A binder for this site has to cover a long, largely nonpolar surface spread over several helices, while accommodating the charged and polar side chains along its edges. The target is an ArsR family DNA-binding transcriptional regulator from Paenibacillaceae. Every structure here is predicted, and every statement about binding is inferred from those models without measurement.

Target sequence: MEYFEQCTNLFRTLGDPARQQIILLLGKHGPMNVKSITEHSHLSRPAISHHLKLLKQAEIVTIRQQGTEKYYALDAGSAMKLMKDLIAAFEKECPPEAAGGEEGAGQPCEGGAAAER

Starting design, a minibinder of 93 residues: MSEEEKKAEKLKKDIEEAKALLKRLKKRMERVFKKLQEEAKKSGGKEIPETPEMKEVRKEIKEMKEEFLALPPEIRELLAERLKEVKEARKKQ

Structure prediction before any mutation:
């Protein structure tokens, strides 16, 4: 999935009330398995599992294996990394030459942002 | 100025505006996660109730999504190309 679509998916996933409730549970209790999340929700276990799949796909949660149990943990760092990567893509790169631009087509990208740091 | 030079300057200007927007969205996202964490601490029951603060978070997320989707199509294509190139460069390491 392209980062642009990943960001759009992130916003869509975070905006859902049911998924927000799961995020709040994980923030309050720390890592939880599906059984524990279901016990704190009015939603069925299949619905909780579906929402967790979407949260995992959006990288809002990660799976931590602890023994035989899968625990879902909130991962705000991964979501923030996506935003940081998008910003860095612009900061390290000027307009691409693939668009037919010359170095004089705008300010030079300084290439150095991509090469030396 | 030639037509190609005008397009390149416009693209560079749009890139700077997109960088500013993305930095703003990053700060807003950090604030959203912080609010979610704070709201989680306030809840005492098994279920976390729908609060006015949570409704505000959803509104903020909707606004962030709309702002992100307002990026010009040329910027969206550039992002896709830049990220693809960054990933390919990492593989060559």
């Amino acid at each position: 999935m392209e980062y642009f679509e990943q960001c759009t998916n992130l916003f869509r996933t975070l905006g859902d009330p049911a998924r927000q409730q799961i995020i709040l549970l994980l923030g309050k209790h720390g890592p939880m398995n599906v059984k524990s999340i279901t016990e704190h929700s009015h939603l069925s276990r299949p619905a909780i599992s579906h929402h967790l799949k979407l949260l995992k796909q959006a990288e809002i949660v990660t799976i931590r294996q602890q023994g035989t149990e899968k625990y879902y943990a909130l991962d705000a760092g991964s979501a923030m990394k996506l935003m940081k990567d998008l910003i860095a893509a612009f900061e390290k790169e000027c307009p691409p030459e693939a668009a037919g631009g010359e170095e004089g087509a705008g300010q030079p990208c300084e290439g150095g942002a991509a090469a030396e740091r | 100025m030639s037509e190609e030079e005008k397009k390149a300057e416009k693209l560079k200007k749009d890139i700077e505006e997109a960088k500013a927007l993305l930095k703003r969205l990053k700060k807003r996202m950090e604030r959203v996660f912080k609010k979610l964490q704070e709201e989680a601490k306030k809840s005492g029951g098994k279920e976390i109730p729908e609060t006015p603060e949570m409704k505000e978070v959803r509104k903020e997320i909707k606004e962030m999504k709309e702002e992100f989707l307002a990026l010009p199509p040329e910027i969206r294509e550039l992002l896709a190309e830049r990220l693809k190139e960054v990933k390919e460069a990492r593989k060559k390491q």

The binder's first helix runs across target F90, I87, M83, M80, L14 and L24. Its second covers target F4 and F11, and its third reaches target Y3, L86 and F90. Each variant is made from, and compared with, the incumbent, the best design so far.

## Variant 1: K26H

K26H comes out ahead in the prediction and becomes the incumbent. In the binder's first helix, lysine and histidine both lie against target M80, M83, K84 and I87. The unchanged partners do not explain the gain, but a compact, mostly neutral ring may suit this greasy patch better than a positive charge beside target K84.

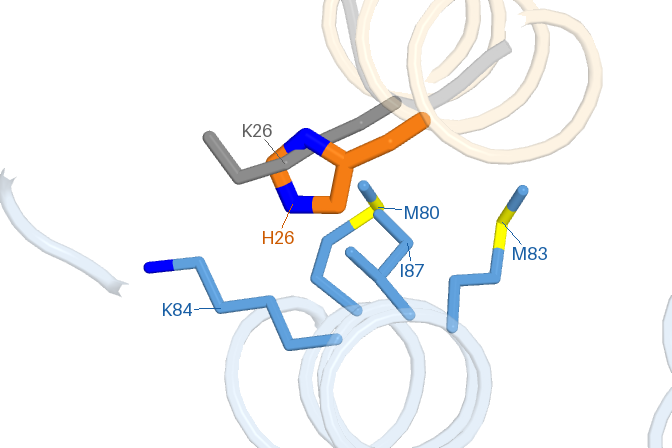
K26H with target M80, M83, K84 and I87, showing the old side chain in gray, the new one in orange and target residues in blue. Dashes in these pictures mark polar contacts in a single prediction; the text goes by what most predictions agree on, which may be fewer bonds.

## Variant 2: L83I

L83I ranks level with the incumbent and is not kept. Leucine at this third-helix position touches target Y3 and D85, while isoleucine keeps Y3 and meets L86 in place of D85. Moving the branch point appears to exchange one contact for another of similar value.

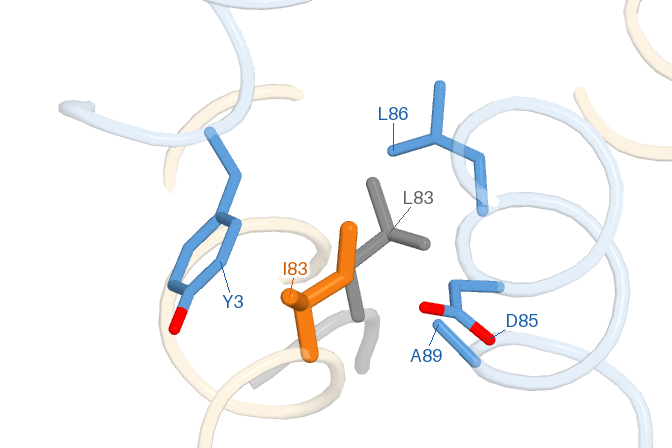
L83I beside target Y3, D85, L86 and A89.

## Variant 3: R90A

With R90A, predicted binding is essentially unchanged, and the incumbent stays. The arginine, late in the binder's third helix, forms a salt bridge with target D85 but also sits near the positive target K81. Alanine makes no lasting contact. Losing an attraction and a repulsion together may roughly cancel out.

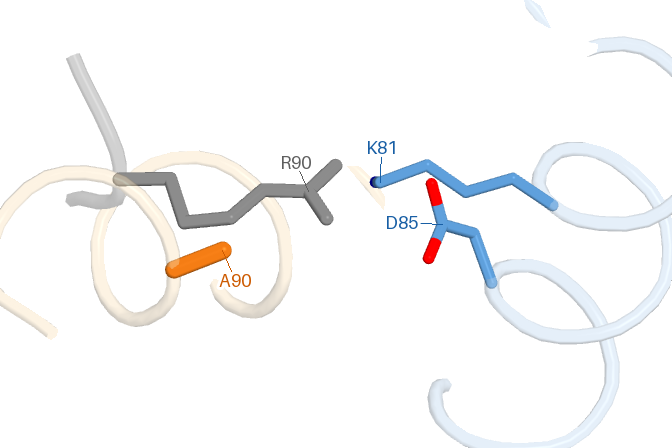
R90A near target K81 and D85.

## Variant 4: E39P+R76E

E39P+R76E ranks far lower and is discarded. In the incumbent, E39 in the first helix grazes target L24, and R76 in the third rests on target F4. The variant cannot be placed reliably on the target, so its contacts are unknown. Proline could disrupt the helix, and glutamate could be a poor partner for an aromatic ring, but this pair cannot separate those effects.

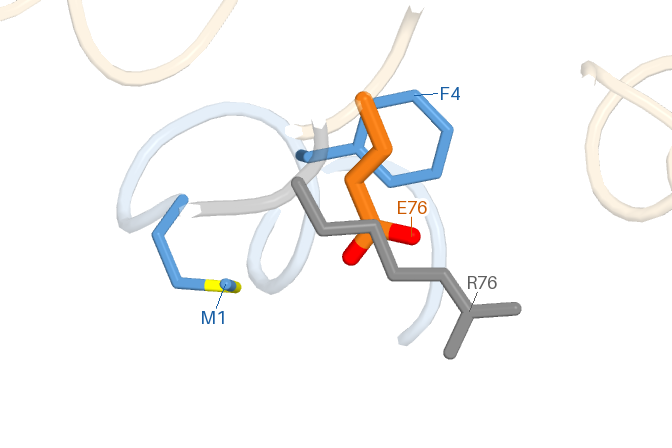
The R76E swap with target M1 and F4.

## Variant 5: L83V

The prediction puts L83V about even with the incumbent, so leucine remains. Like isoleucine, valine keeps target Y3 and trades target D85 for L86. This third-helix position seems indifferent to the exact size and shape of the aliphatic side chains tried.

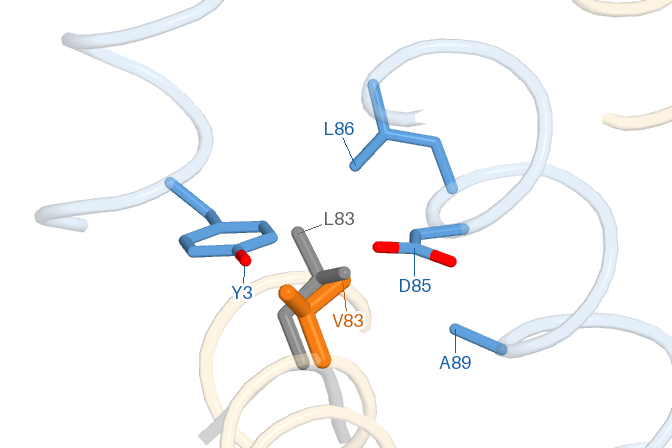
L83V among target Y3, D85, L86 and A89.

## Variant 6: L78F

L78F is expected to be a weaker binder and is dropped. Leucine in the third helix lies against target F90, and phenylalanine keeps that contact while reaching target E93. In the second helix, however, binder I61 loses target F11 and G15, and binder L69 loses target F4. The larger ring may change how the whole bundle sits, at a cost to distant packing.

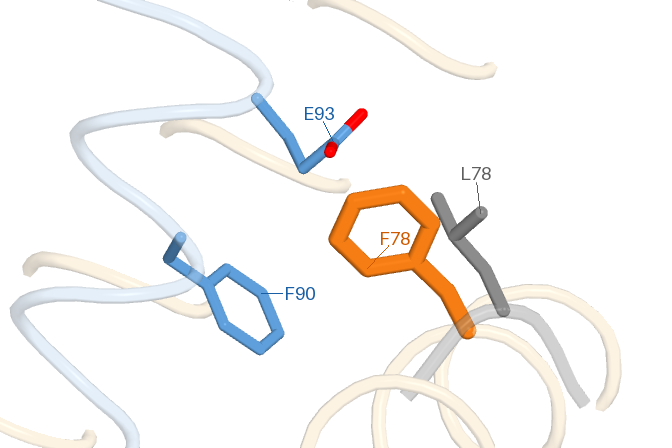
L78F next to target F90 and E93.

## Variant 7: R76S

R76S falls far behind in the prediction and is not carried forward. The third-helix arginine lies on target F4, whereas the serine variant yields no trustworthy binding arrangement. Replacing R76 is therefore enough to cause a large loss, and both substitutes tried are shorter and lack its positive charge. Its reach, or a cation's attraction to an aromatic face, may be what matters.

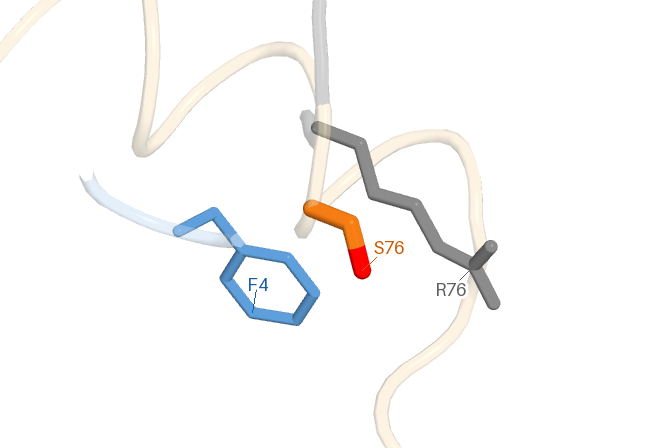
R76S with target F4.

## Variant 8: A40L

A40L is predicted to destabilize the complex severely, so alanine stays. It sits near the end of the binder's first helix, against target L24. With leucine, the binder's placement is too uncertain to read contacts from. A plausible cause is that the helix passes too close to the target here to admit a bulky side chain.

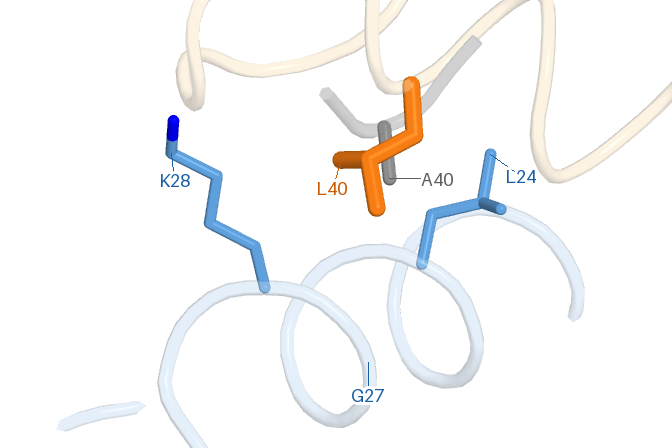
A40L alongside target L24, G27 and K28.

## Variant 9: R82D

R82D ranks lower and is set aside. Arginine in the third helix touches target A89 and forms a salt bridge with target E93. Aspartate still touches A89 but puts a negative charge near that glutamate. Turning attraction into repulsion is the likely cost, and a new contact between binder I15 and target C94 evidently does not repay it.

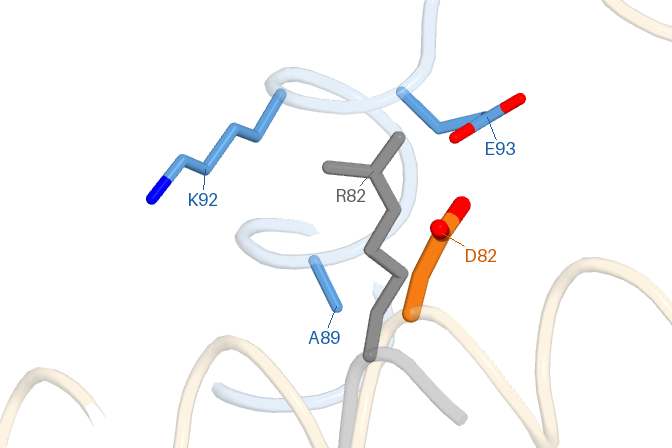
R82D near target A89, K92 and E93.

## Variant 10: A40S+I48E

A40S+I48E makes no appreciable difference to the ranking, and neither swap is kept. Serine in the first helix retains alanine's contact with target L24 and adds G27 and K28. In the following loop, binder I48 touches target L24 and L25 and makes a backbone hydrogen bond to target Q21, while glutamate has no persistent partner. Binder S43 also loses its backbone bond to target K28. Either the serine offsets these losses or the loop contacts contribute little.

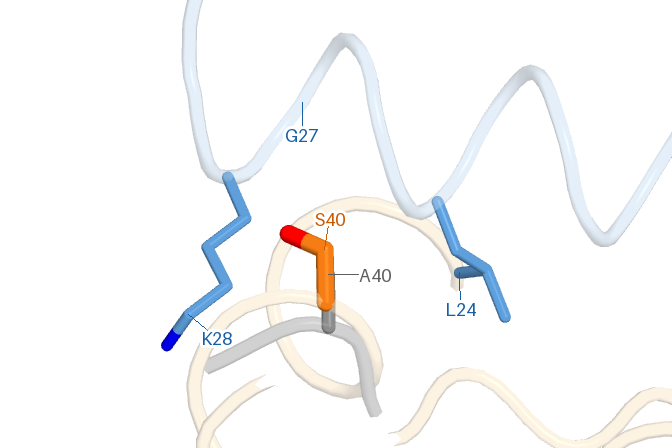
The A40S swap with target L24, G27 and K28.

## Variant 11: K23F+L71T

K23F+L71T is expected to be a much weaker binder and is rejected. Lysine in the first helix lies along target I87, which phenylalanine only brushes. In the loop after the second helix, threonine gives up leucine's contact with target F4. Binder L25 gains target F11, but binder I61, I75 and L79 lose target F11, F90 and L86, respectively. This widespread loosening may explain the drop, though neither swap can be singled out.

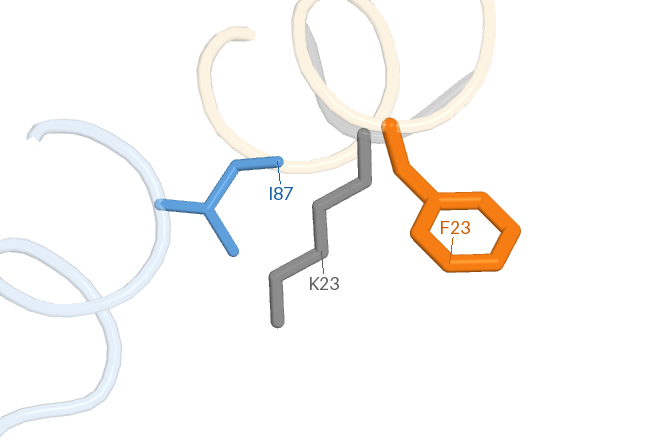
The K23F swap beside target I87.

## Variant 12: K65M

K65M is predicted to stabilize the complex and joins K26H in the incumbent. Lysine in the second helix contacts target F11, and methionine contacts both F11 and R12. An uncharged, flexible chain plausibly suits the aromatic ring and can approach the arginine without repulsion. The binder's first loop also adjusts: K46 gains a backbone hydrogen bond to target Q21 and contacts with target S41 and H42, while binder I48 leaves target L24.

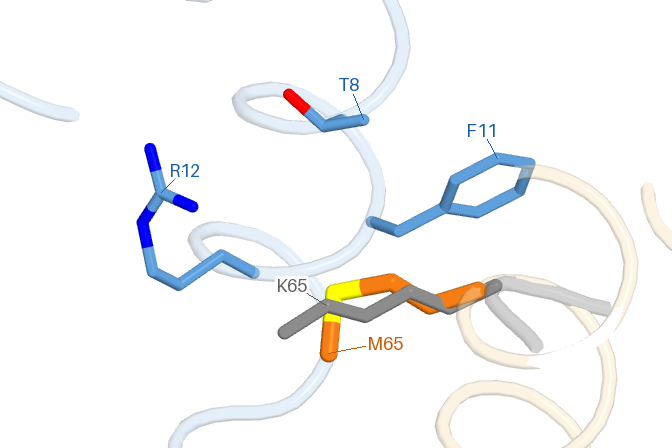
K65M with target T8, F11 and R12.

## Variant 13: A40L+R58K

A40L+R58K comes out far behind in the prediction, leaving the incumbent in place. Before the swaps, binder A40 fits against target L24, G27 and K28, and R58 in the second helix touches target P17 and hydrogen bonds to target Q20. Afterward, no dependable model of the complex emerges. A40L alone causes a similar loss in the earlier background, so this result says little about whether lysine could replace R58.

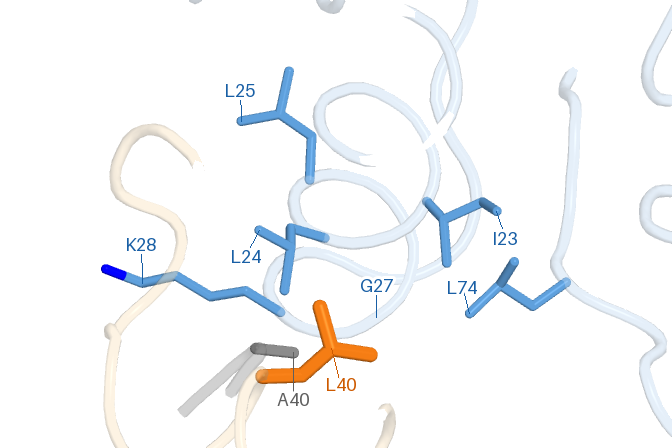
The A40L swap amid target I23, L24, L25, G27, K28 and L74.

## Variant 14: F33Y+L71F

F33Y+L71F ranks higher, and both swaps enter the incumbent. F33 in the binder's first helix contacts target L14, A76, A79 and M80. Tyrosine keeps A76 but otherwise meets target I23 and L74, and the binder shifts on the target. In the loop, L71 only skims target F4, and F71 has no consistent target partner.

With the shift, binder K12 reaches target P95 and binder K19 reaches target E91. Binder L22 exchanges target L86 and F90 for F11, and binder L36 leaves target L24. The added hydroxyl may favor this new seating, but the pair alone cannot show which swap is responsible.

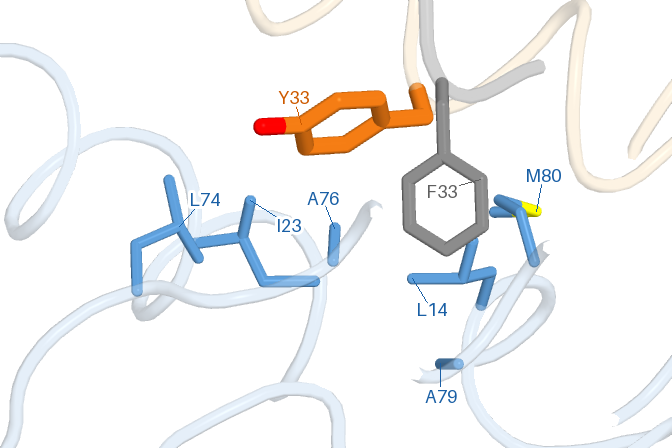
The F33Y swap among target L14, I23, L74, A76, A79 and M80.

## Variant 15: H26N+M65Y

A large destabilization is predicted for H26N+M65Y, and it is discarded. Binder H26 now hydrogen bonds to the backbone of target M80 and lies against M83, K84 and I87, of which asparagine retains only M83. Tyrosine keeps methionine's partners, target T8, F11 and R12. Elsewhere, binder L22 gains target M83 and L86, while binder K12, M29 and I48 lose target P95, F11 and P17, respectively. The local losses cast suspicion on asparagine, though tyrosine's bulk could also contribute.

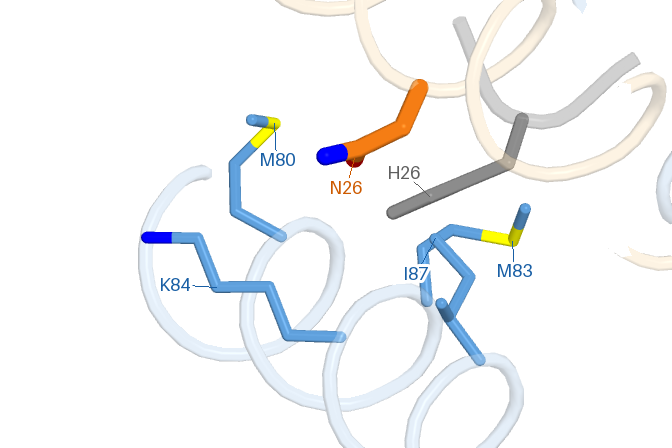
The H26N swap with target M80, M83, K84 and I87.

## Variant 16: Y33F

Y33F comes out behind in the prediction, so tyrosine is retained. Without its hydroxyl, the ring leaves target I23 and L74 and returns to L14, A79 and M80, still touching A76. The binder shifts again, its L22 recovering target L86 and F90 and its L36 recovering target L24. Because binder F71 is unchanged, this variant isolates a benefit from tyrosine. No hydrogen bond to the target is seen for the hydroxyl, which may instead act by disfavoring the ring's earlier nonpolar seat.

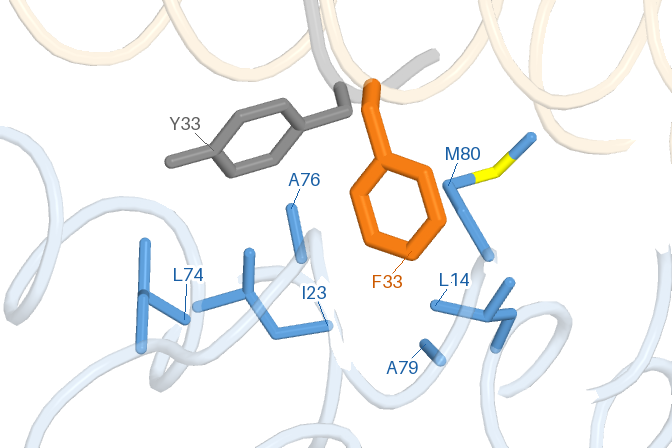
Y33F among target L14, I23, L74, A76, A79 and M80.

## Variant 17: Q37I

Q37I ranks much lower and is not adopted. Glutamine in the first helix has no stable target contact, and isoleucine comes only marginally within reach of target I23 and L74. Farther along that helix, binder I15 trades target F90 for P95, L22 trades target F11 for F90, K23 loses target I87, and K19 gains a hydrogen bond to the backbone of target E93. The helix may be displaced, but the local contacts do not explain so large a loss.

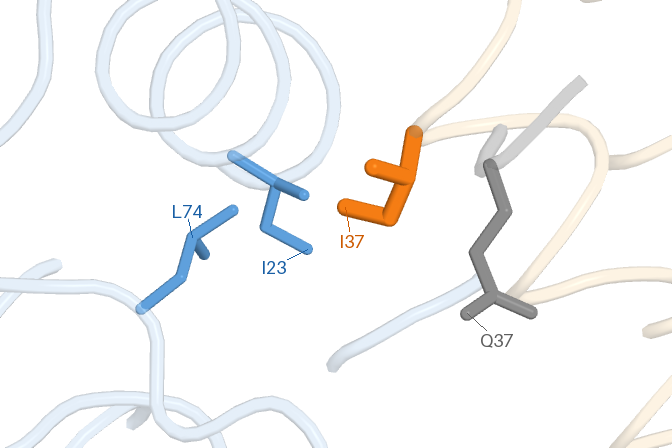
Q37I near target I23 and L74.

## The design and its site

The best design overall carries K26H+F33Y+K65M+L71F. It ranks far higher than the starting design, and its interface is predicted with confidence.

Final sequence: MSEEEKKAEKLKKDIEEAKALLKRLHKRMERVYKKLQEEAKKSGGKEIPETPEMKEVRKEIKEMMEEFLAFPPEIRELLAERLKEVKEARKKQ

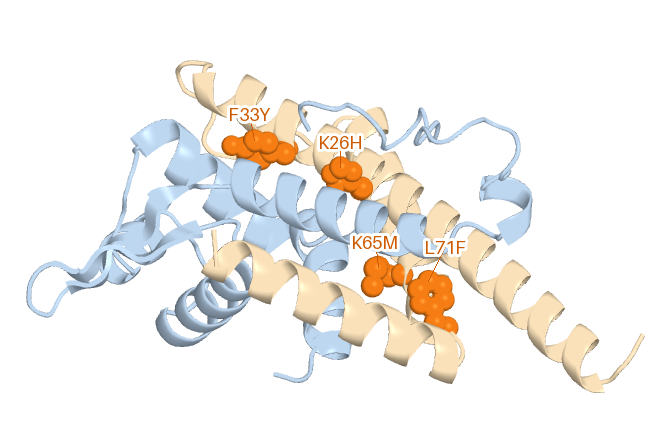
The whole final complex, with the target in pale blue, the binder in pale orange and the side chains that differ from the start as orange spheres.

The predictions favor a binder that covers the target's aromatic residues with nonpolar side chains: binder I15, I75, L78 and L79 around target F90, and binder L22, M29 and F68 around target F11. On that base, the best-supported choices are histidine at binder position 26 against target M80, M83 and I87, tyrosine at 33 toward target I23 and L74, and methionine at 65 beside target F11 and R12. F71 has no demonstrated benefit of its own.

They also favor keeping binder R76 over target F4, binder R82 opposite target E93, and a small residue at binder position 40. Binder position 83 accepts leucine, isoleucine or valine, and 90 accepts alanine, although both results predate the shift in seating. The swaps to avoid, by these models, are those that add bulk at binder position 40 or 78, shorten 76, put an acid at 82, or replace the glutamine at 37 with isoleucine. Even on this nonpolar surface, a greasier side chain appears to help only where its shape fits.